# Side-chain substitutions in a minibinder against a bacterial PIN domain nuclease

## The target and its site

The target is a bacterial PIN domain nuclease, and the sequence shown may be one domain of a larger protein. The site spans several helices and adjoining loops, and offers a mixture of hydrophobic, acidic and basic side chains.

Target sequence: MPYLFDTDTYIFLSAGNKSIKQKIDEVGDSQISLSSITVAELYFGIFQSKKVQENLKAIQKNIEKLEIFNFNKHTAKIFGRLKAHLKQKGAPIADMDLAIAAIAIHHDCILITHNTKHFEAIPELLVEDWYR

Starting design, an 83-residue minibinder: MSELFEPSDSFAELYLVRAFNRLIEEAVETGDYGKYDAEDLFDEVFETVEEFGMEDYFDEELVAEDIEDFLEELERKKEEAEQ

The predicted pose of the binder on its target:
Amino acid sequence: MPYLFDTDTYIFLSAGNKSIKQKIDEVGDSQISLSSITVAELYFGIFQSKKVQENLKAIQKNIEKLEIFNFNKHTAKIFGRLKAHLKQKGAPIADMDLAIAAIAIHHDCILITHNTKHFEAIPELLVEDWYR
Amino acid sequence: MSELFEPSDSFAELYLVRAFNRLIEEAVETGDYGKYDAEDLFDEVFETVEEFGMEDYFDEELVAEDIEDFLEELERKKEEAEQ
Repeated sequence: MPYLFDTDTYIFLSAGNKSIKQKIDEVGDSQISLSSITVAELYFGIFQSKKVQENLKAIQKNIEKLEIFNFNKHTAKIFGRLKAHLKQKGAPIADMDLAIAAIAIHHDCILITHNTKHFEAIPELLVEDWYR
Repeated sequence: MSELFEPSDSFAELYLVRAFNRLIEEAVETGDYGKYDAEDLFDEVFETVEEFGMEDYFDEELVAEDIEDFLEELERKKEEAEQ
């Protein structure tokens, strides 16, 4: 079963969070993936940071070795269905988070996030928090 | 273990940049620009860094610069909205 990190989980790990690193050691790095949505969010933050070139080198080194799941026509269909469903329930979530959720569902990933309540209205989504 | 998960203080800054972007977007959307003090923000950032286990890669100078940039950008957005 592959794991998909949300953007903040990847940042916590990359900034030295030991609990997440211990979980990775337990499941194996080959089980960890990112979405192209997370990659886009990381680049946006990098181009706003003080150390653009240093951050670019760091992220490019990391993403070359990770499986990246793209947002595409298949995940777009899931995204649209989920967004309509959440609107009817009065429980909307941000589009970028919903896009990550759609990617996780499409690839049968467990989404790793510290903000589990954010995703609780999506019954098809498996969610874990590796912080604790 | 894998080299692709080596920590860097550059990535800790990304969390802060993302958090400030969300605060600015919320302020623009709601029209509520709040009141922020640089010292209080620094303390809150430090608490967040400790909460999420990032304290070993905390760069105080970068954080102070990012806080200043956030306060300047927030004020600029507030002035634009008042025109």

All structures and outcomes here are computed by a structure prediction model, and none is measured in a laboratory.

Binder helix 1 lies across the site, from target D8 and E41 to the loop carrying S49, K50 and K51. The binder's N-terminal segment runs over a neighboring hydrophobic patch, the end of helix 2 meets target F12, and helix 3 approaches target K50. Every substitution is in the binder. Each variant is made from the running best, initially the starting design, and compared with it.

## Helix 1 and its flanking contacts

The first variant combines Y15→K and E65→K, and scores below the running best. Originally, Y15 in helix 1 packs against target F12, while E65 in helix 3 grazes target K50. The variant cannot be placed on the target with confidence, so its contacts are unknown. Losing an aromatic partner for F12 could be costly, as could bringing a positive charge near K50.

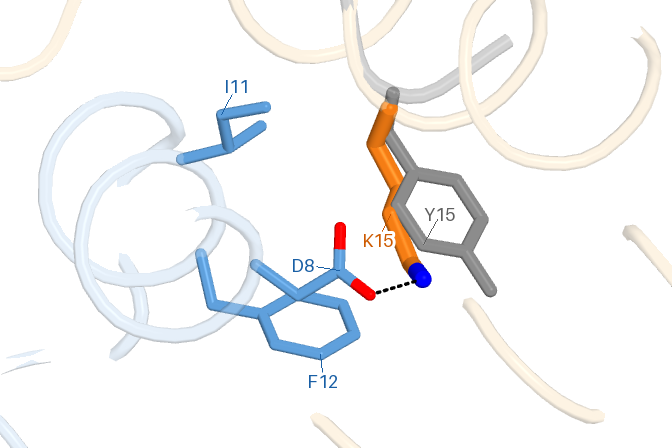
Y15→K beside target D8, I11 and F12, with the old side chain in gray, the new one in orange and target residues in blue. Only one of the repeated predictions is pictured each time, with dashes for its possible hydrogen bonds; only those that persist from model to model count as bonds in the text.

With L14→R and R22→N, predicted binding is greatly reduced. Both sit in helix 1, where L14 rests on target G45 and I46 and R22 only brushes target D8. No reliable binding geometry emerges. A charged arginine is plausibly a poor match for the nonpolar surface under leucine, although the effects of the two substitutions cannot be separated.

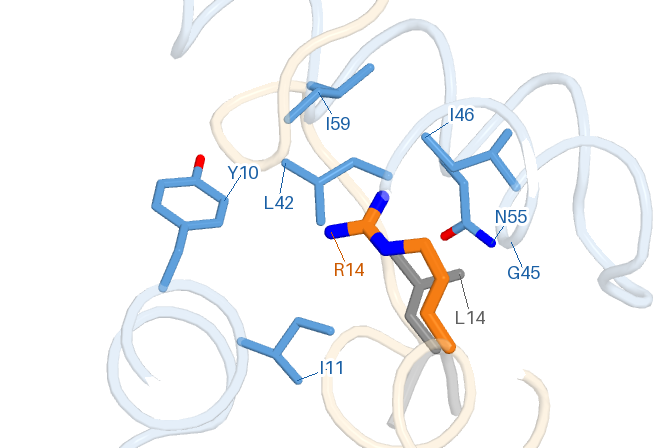
L14→R, overlaid on the earlier design's pose, with target I11, L42, G45 and I46.

Y57→E together with E65→M leaves predicted binding essentially unchanged. Y57, in the loop after helix 2, packs on target G16, whereas the glutamate makes only slight contact with target A15. In helix 3, methionine lies more fully against target K50 than E65 does. Binder M1 also gains packing on target K21, and binder S10 on target E54. The gains and losses may offset each other, and the starting design is retained.

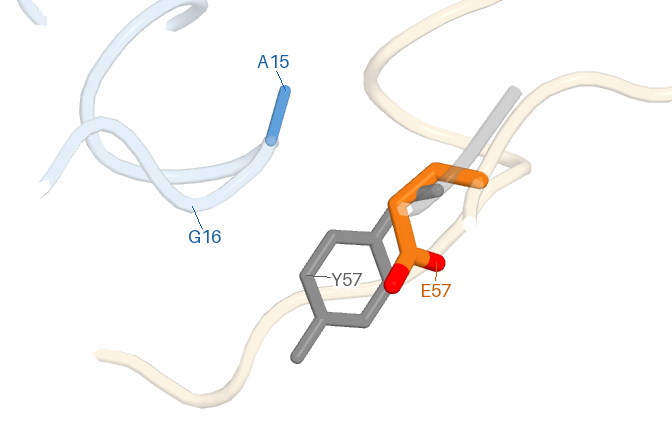
Y57→E next to target A15 and G16.

The single substitution L14→W is predicted to be harmful. It replaces the leucine on target G45 and I46 with a much larger side chain, and the model no longer settles on an interface. Since tryptophan is also hydrophobic, the likely problem is size or shape: the indole ring may not fit where leucine lies close against the target helix.

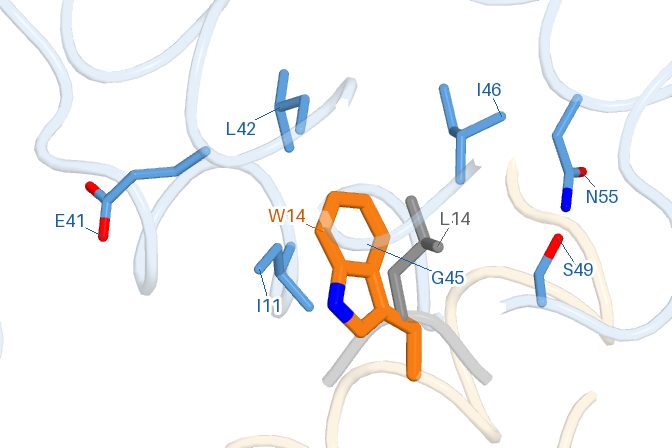
L14→W among target I11, L42, G45 and I46.

A variant carrying N21→M and Y57→V scores below the running best. N21 in helix 1 hydrogen-bonds to target Q48, a bond methionine is poorly equipped to replace, and valine offers target G16 less surface than Y57. The variant's placement is uncertain. The earlier tolerance of Y57→E casts some suspicion on position 21, but neither substitution is tested alone.

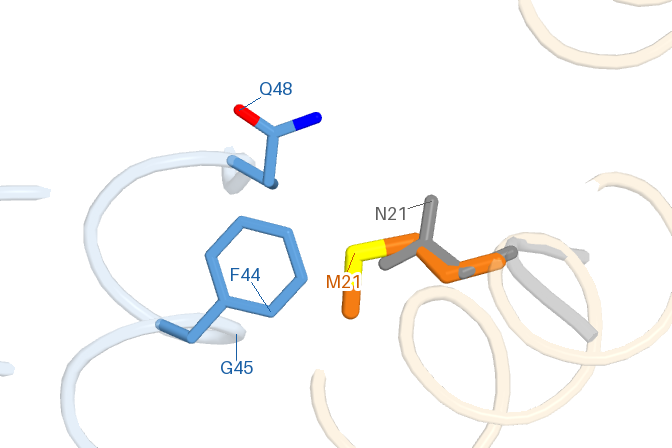
N21→M near target F44, G45 and Q48.

Predicted binding is reduced by D9→Y with R18→N, both in helix 1. D9 sits near the like-charged target E54, while R18 packs on target T7 and forms salt bridges with target D8 and E41. The prediction yields no dependable complex. Asparagine is short and neutral, so the loss of those bridges probably outweighs any relief of repulsion at position 9.

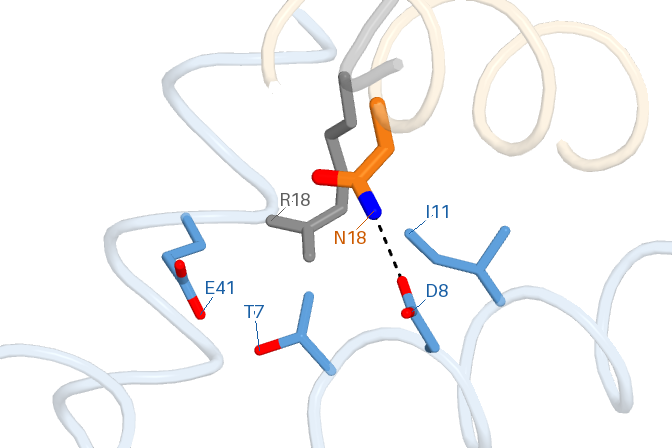
R18→N facing target T7, D8, I11 and E41.

## The loop after helix 2 and the target's acidic pair

G53→D, on its own, scores above the running best. In the loop after helix 2, the glycine lightly touches target A15, G16 and N17, and the aspartate keeps only the slight contacts with G16 and N17. Binder F11 also loses its packing on target A58. These contacts do not explain the gain. The variant becomes the running best, and D53 is carried forward.

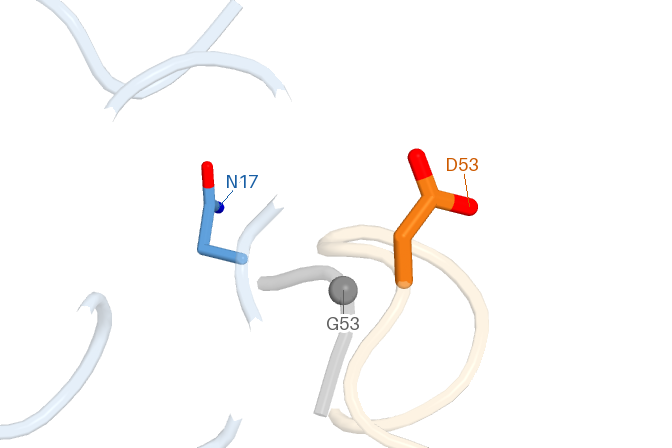
G53→D beside target N17.

The pairing of R18→Q and F52→W is predicted to be very harmful. In the running best, R18 packs on target T7 and I11 and bridges D8 and E41. F52, at the end of helix 2, packs among target F12, H114 and Y131, with a backbone hydrogen bond to target N17. The variant has no well-defined position on the target. Glutamine removes the charge needed for the bridges, and tryptophan may also crowd the aromatic cluster.

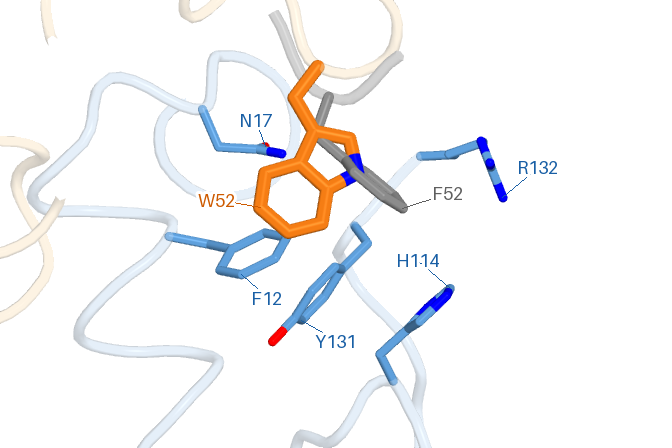
F52→W, overlaid on the earlier design's pose, with target F12, N17, H114 and Y131.

Y15→H, R18→K and D56→N together score far below the running best. They put a smaller, more polar ring in place of the tyrosine on target F12, shorten the basic side chain at target D8 and E41, and neutralize a loop residue that skims target K18. No trustworthy interface is predicted. Lysine may be unable to span two carboxylates as arginine's guanidinium group does, but the other substitutions could contribute.

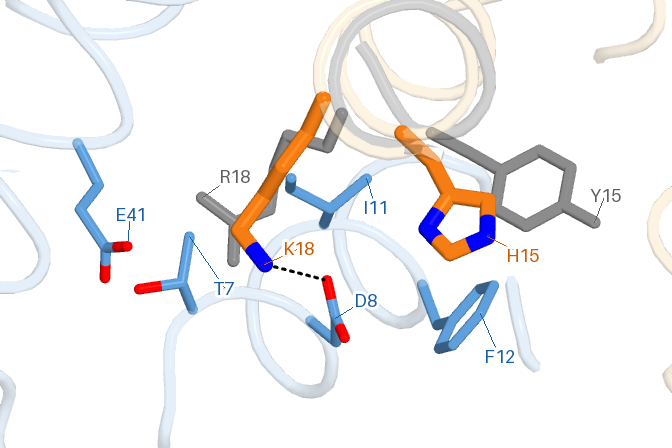
R18→K and Y15→H with target T7, D8, I11, F12 and E41.

When R18→F is made alone, predicted binding is sharply reduced. The arginine's contacts with target T7, D8, I11 and E41 give way to an unresolved binding mode. Phenylalanine could in principle pack on T7 and I11, but it offers the two carboxylates neither charge nor hydrogen bonds. This variant isolates position 18, and suggests that hydrophobic bulk cannot replace its salt bridges.

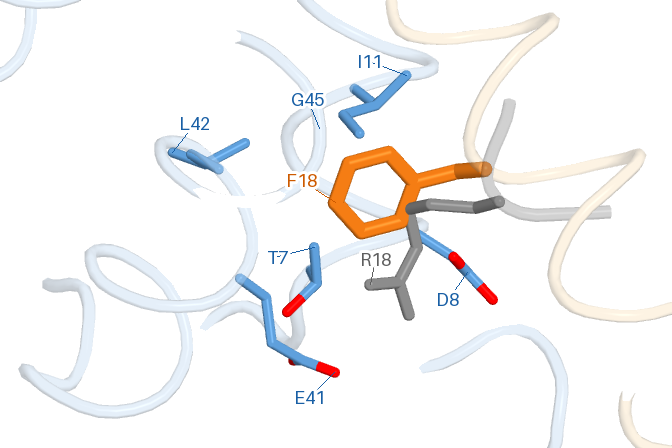
R18→F surrounded by target T7, D8, I11, E41, L42 and G45.

The combination of L14→A, R18→F and Y57→E also scores far below the running best. Besides removing the arginine, it trims the leucine that covers target I11, G45 and I46 and replaces the tyrosine on target A15 and G16. The model again fails to locate the binder with confidence. Because R18→F alone causes a large drop, little can be learned about the other two substitutions.

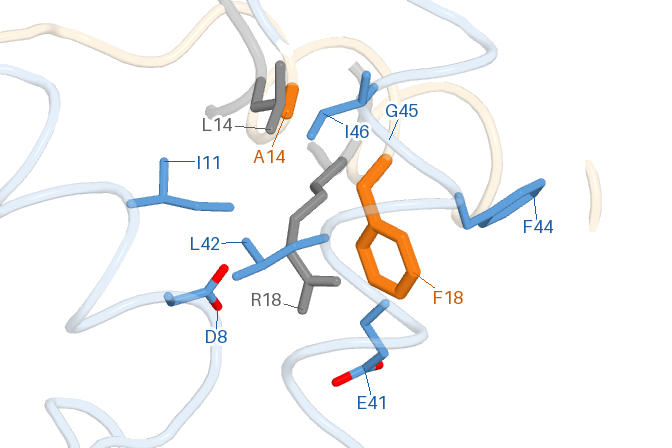
R18→F and L14→A, overlaid on the earlier design's pose, with target D8, I11, E41, G45 and I46.

## The start of helix 1 and the target's lysine loop

P7→F with S10→H is predicted to be strongly harmful. P7, in the N-terminal segment, packs on target G16, and S10 in helix 1 hydrogen-bonds to target N55. The resulting complex is too uncertain for contacts to be assigned. Both substitutions put large rings where compact residues approach the target, so crowding is a reasonable inference at either position.

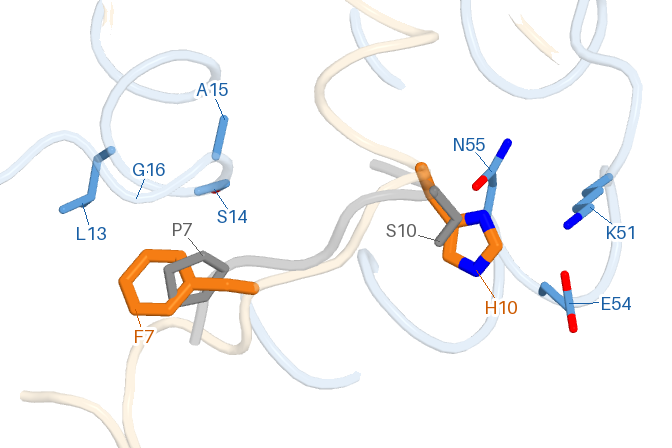
P7→F and S10→H near target S14, G16, E54 and N55.

Predicted binding is greatly improved by D9→E with D66→H. Whereas D9 lies close to target E54, the longer glutamate avoids that like-charge contact and just reaches target K51. In helix 3, histidine packs on target K50, which D66 scarcely touches. Binder V17 gains packing on target S49, and binder Y57 loses it on target A15. Reduced repulsion and fuller coverage of the lysine loop may both help, and the credit cannot be divided. Both substitutions enter the running best.

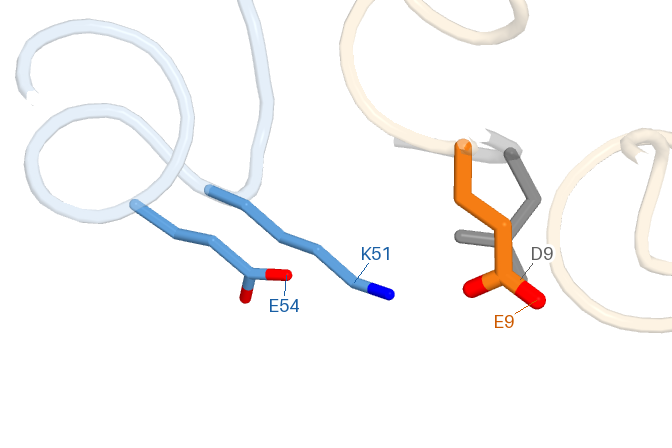
D9→E with target K51 and E54.

## The aromatic cluster and the face of helix 1

A variant with P7→A, E44→Q and F52→Y scores below the running best. Alanine only grazes target S14, A15 and G16, where proline packs on G16. Position 44 in helix 2 has no persistent target contact with either side chain. Y52 keeps the packing on target F12 and Y131 and the backbone bond to N17, and adds packing on H114.

Elsewhere, binder E6 gains a salt bridge with target K61, and binder S10 trades packing on target N55 for packing and a hydrogen bond with E54. Binder L14 and R18 lose contact with target I59 and I11, respectively. These mixed changes point to no clear cause.

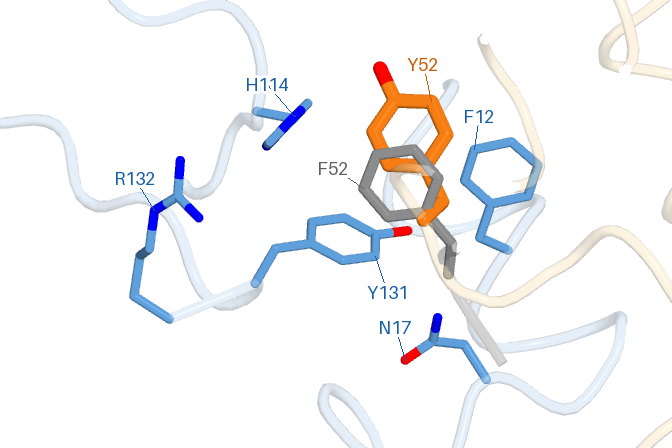
F52→Y among target F12, N17, H114 and Y131.

With L4→F, F11→M and M54→I, predicted binding is reduced. In the N-terminal segment, position 4 moves from target D29 and K65 to L66. In helix 1, M11 keeps the phenylalanine's contacts with target Y10 and S14 and adds I11, but loses I59 and N62. In the loop after helix 2, M54 covers target F12, A15, G16 and N17, whereas I54 packs only on A15.

Binder F58 also loses target A15, while binder E13 gains a hydrogen bond to the backbone of target K51. The branched isoleucine may follow the surface less well than flexible methionine, though no substitution is isolated.

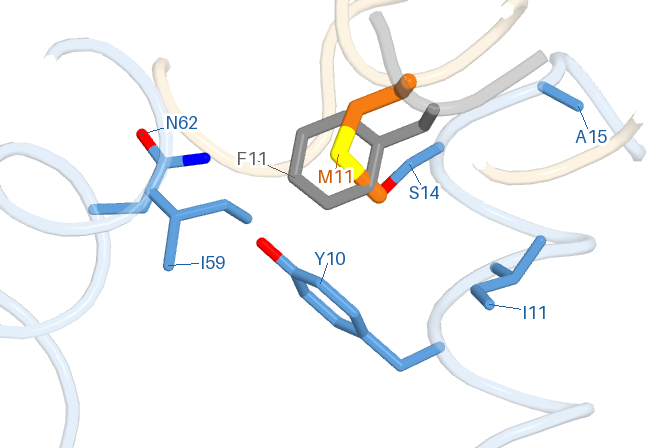
F11→M with target Y10, I11, S14, I59 and N62.

E13→Y, R18→Q and E65→D together are predicted to be very harmful. In the running best, E13 of helix 1 packs on target S49 and K50 and hydrogen-bonds to the K50 backbone and to target N55. R18 bridges target D8 and E41, and E65 lies against K50. The variant lacks a credible docked arrangement, probably because it disturbs polar anchors toward both ends of helix 1.

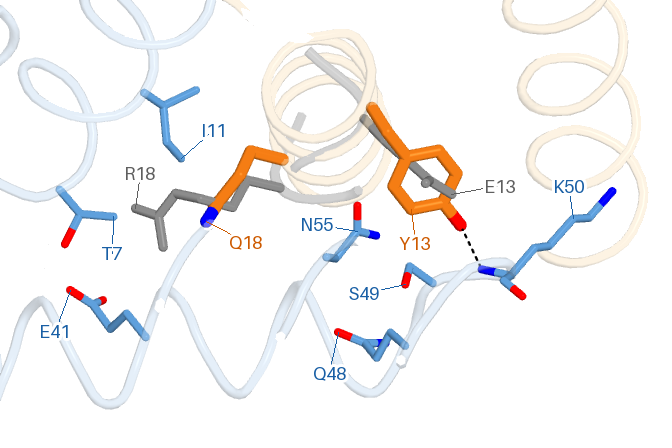
E13→Y and R18→Q with target E41, S49, K50 and N55.

E13→S by itself scores far below the running best. Serine keeps none of the glutamate's steady contacts with target S49, K50 and N55. The loss spreads, as binder L14, V17 and H66 lose their packing on target I59, Q48 and K50, respectively. The glutamate's reach and hydrogen-bond-accepting carboxylate appear to hold this side of the interface together.

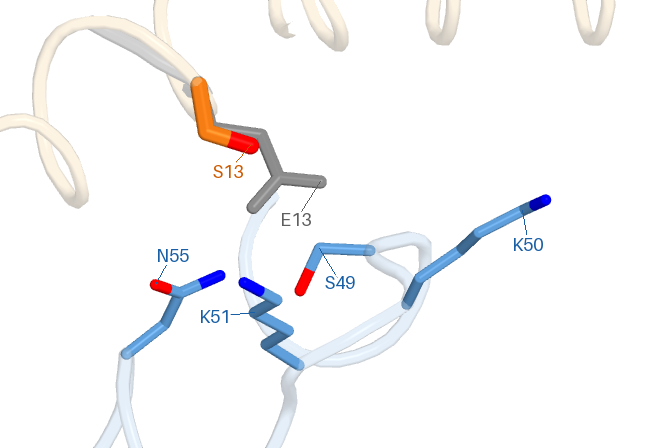
E13→S opposite target S49, K50, K51 and N55.

Predicted binding is much reduced by R18→Y with F52→Y. Y18 packs on target T7, D8 and I11 but forms neither salt bridge. Y52 makes only glancing contact with target G16, N17, K18 and Y131, without the phenylalanine's packing on F12 or its backbone bond to N17.

The binder also loses the backbone bond from its S8 to target S14, the salt bridge from its R22 to target D8, and the packing of its M54 on target F12. Binder Y15 gains target I11 and A15, and binder E13 bonds to the target K51 backbone. Given the other results at position 18, the missing arginine is the likelier cause.

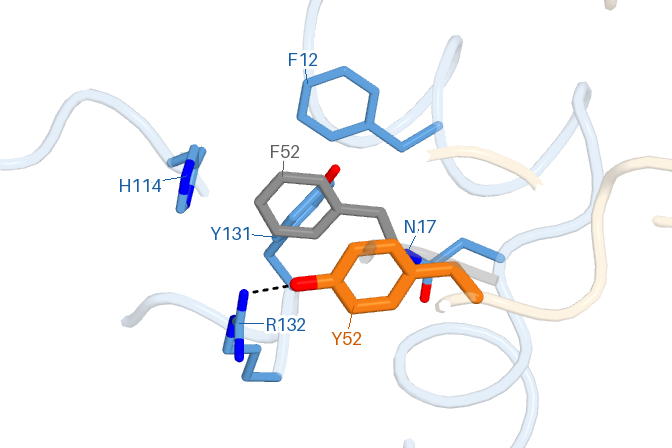
F52→Y with target F12, N17, H114 and Y131.

The variant combining P7→A, F11→G and F52→Y scores above the running best. A7 lightly touches target L13 through G16. G11 gives up the phenylalanine's packing on target Y10, S14, I59 and N62, and only brushes I11, S14 and A15. Y52 preserves the contacts with target F12, Y131 and N17, and now both packs on and hydrogen-bonds to H114.

Salt bridges form from binder E9 to target K51 and from binder D56 to target K18. Binder Y15 gains target I11, while binder L14 and M54 lose target I59 and N17, respectively. Removing the ring at position 11 may let the binder settle differently. However, P7→A and F52→Y score below the same running best when accompanied by E44→Q instead, so no single substitution can be credited. All three are carried forward.

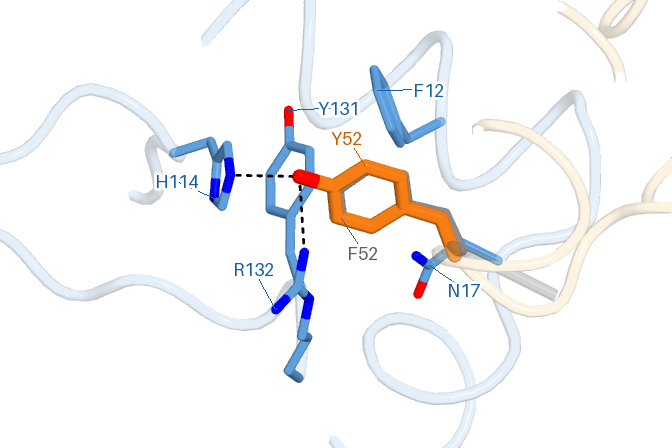
F52→Y beside target F12, N17, H114 and Y131.

## The complete interface

This last variant is the overall best. It carries P7→A, D9→E, F11→G, F52→Y, G53→D and D66→H, scores far above the starting design, and has a confidently predicted interface.

Final design: MSELFEASESGAELYLVRAFNRLIEEAVETGDYGKYDAEDLFDEVFETVEEYDMEDYFDEELVAEHIEDFLEELERKKEEAEQ

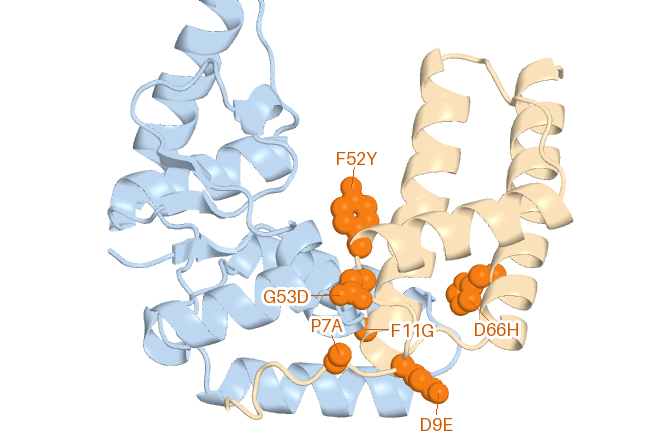
The whole final complex, with the target in pale blue, the binder in pale orange and side chains that differ from the start as orange spheres.

## What the target asks of a binder

The predictions favor three anchors on binder helix 1, each supported by a single substitution. Position 18 favors arginine, which bridges target D8 and E41, and every variant lacking it scores below the running best. Position 13 favors glutamate, long enough to hydrogen-bond to target N55 and the backbone of K50 and K51. Position 14 favors a medium-sized aliphatic side chain, leucine, over target I11, G45 and I46.

The evidence at surrounding positions is less direct. The best design places tyrosines at 15 and 52 and methionine at 54 around target F12, with Y52 also bonding to target H114. It keeps small residues at 7, 10 and 11, and lays L4 and F5 on the hydrophobic patch around target L66. Acidic residues meet the target's lysines: E9 pairs with K51, D53 and D56 with K18, and D69 with K50, against which E65 and H66 also pack. Among these, only D53 is shown to help the prediction on its own.

The predictions argue against replacing R18, shortening E13 to serine or enlarging L14 to tryptophan. More tentatively, they disfavor a charge at 14, large rings at 7 and 10, and a carboxylate held close to target E54.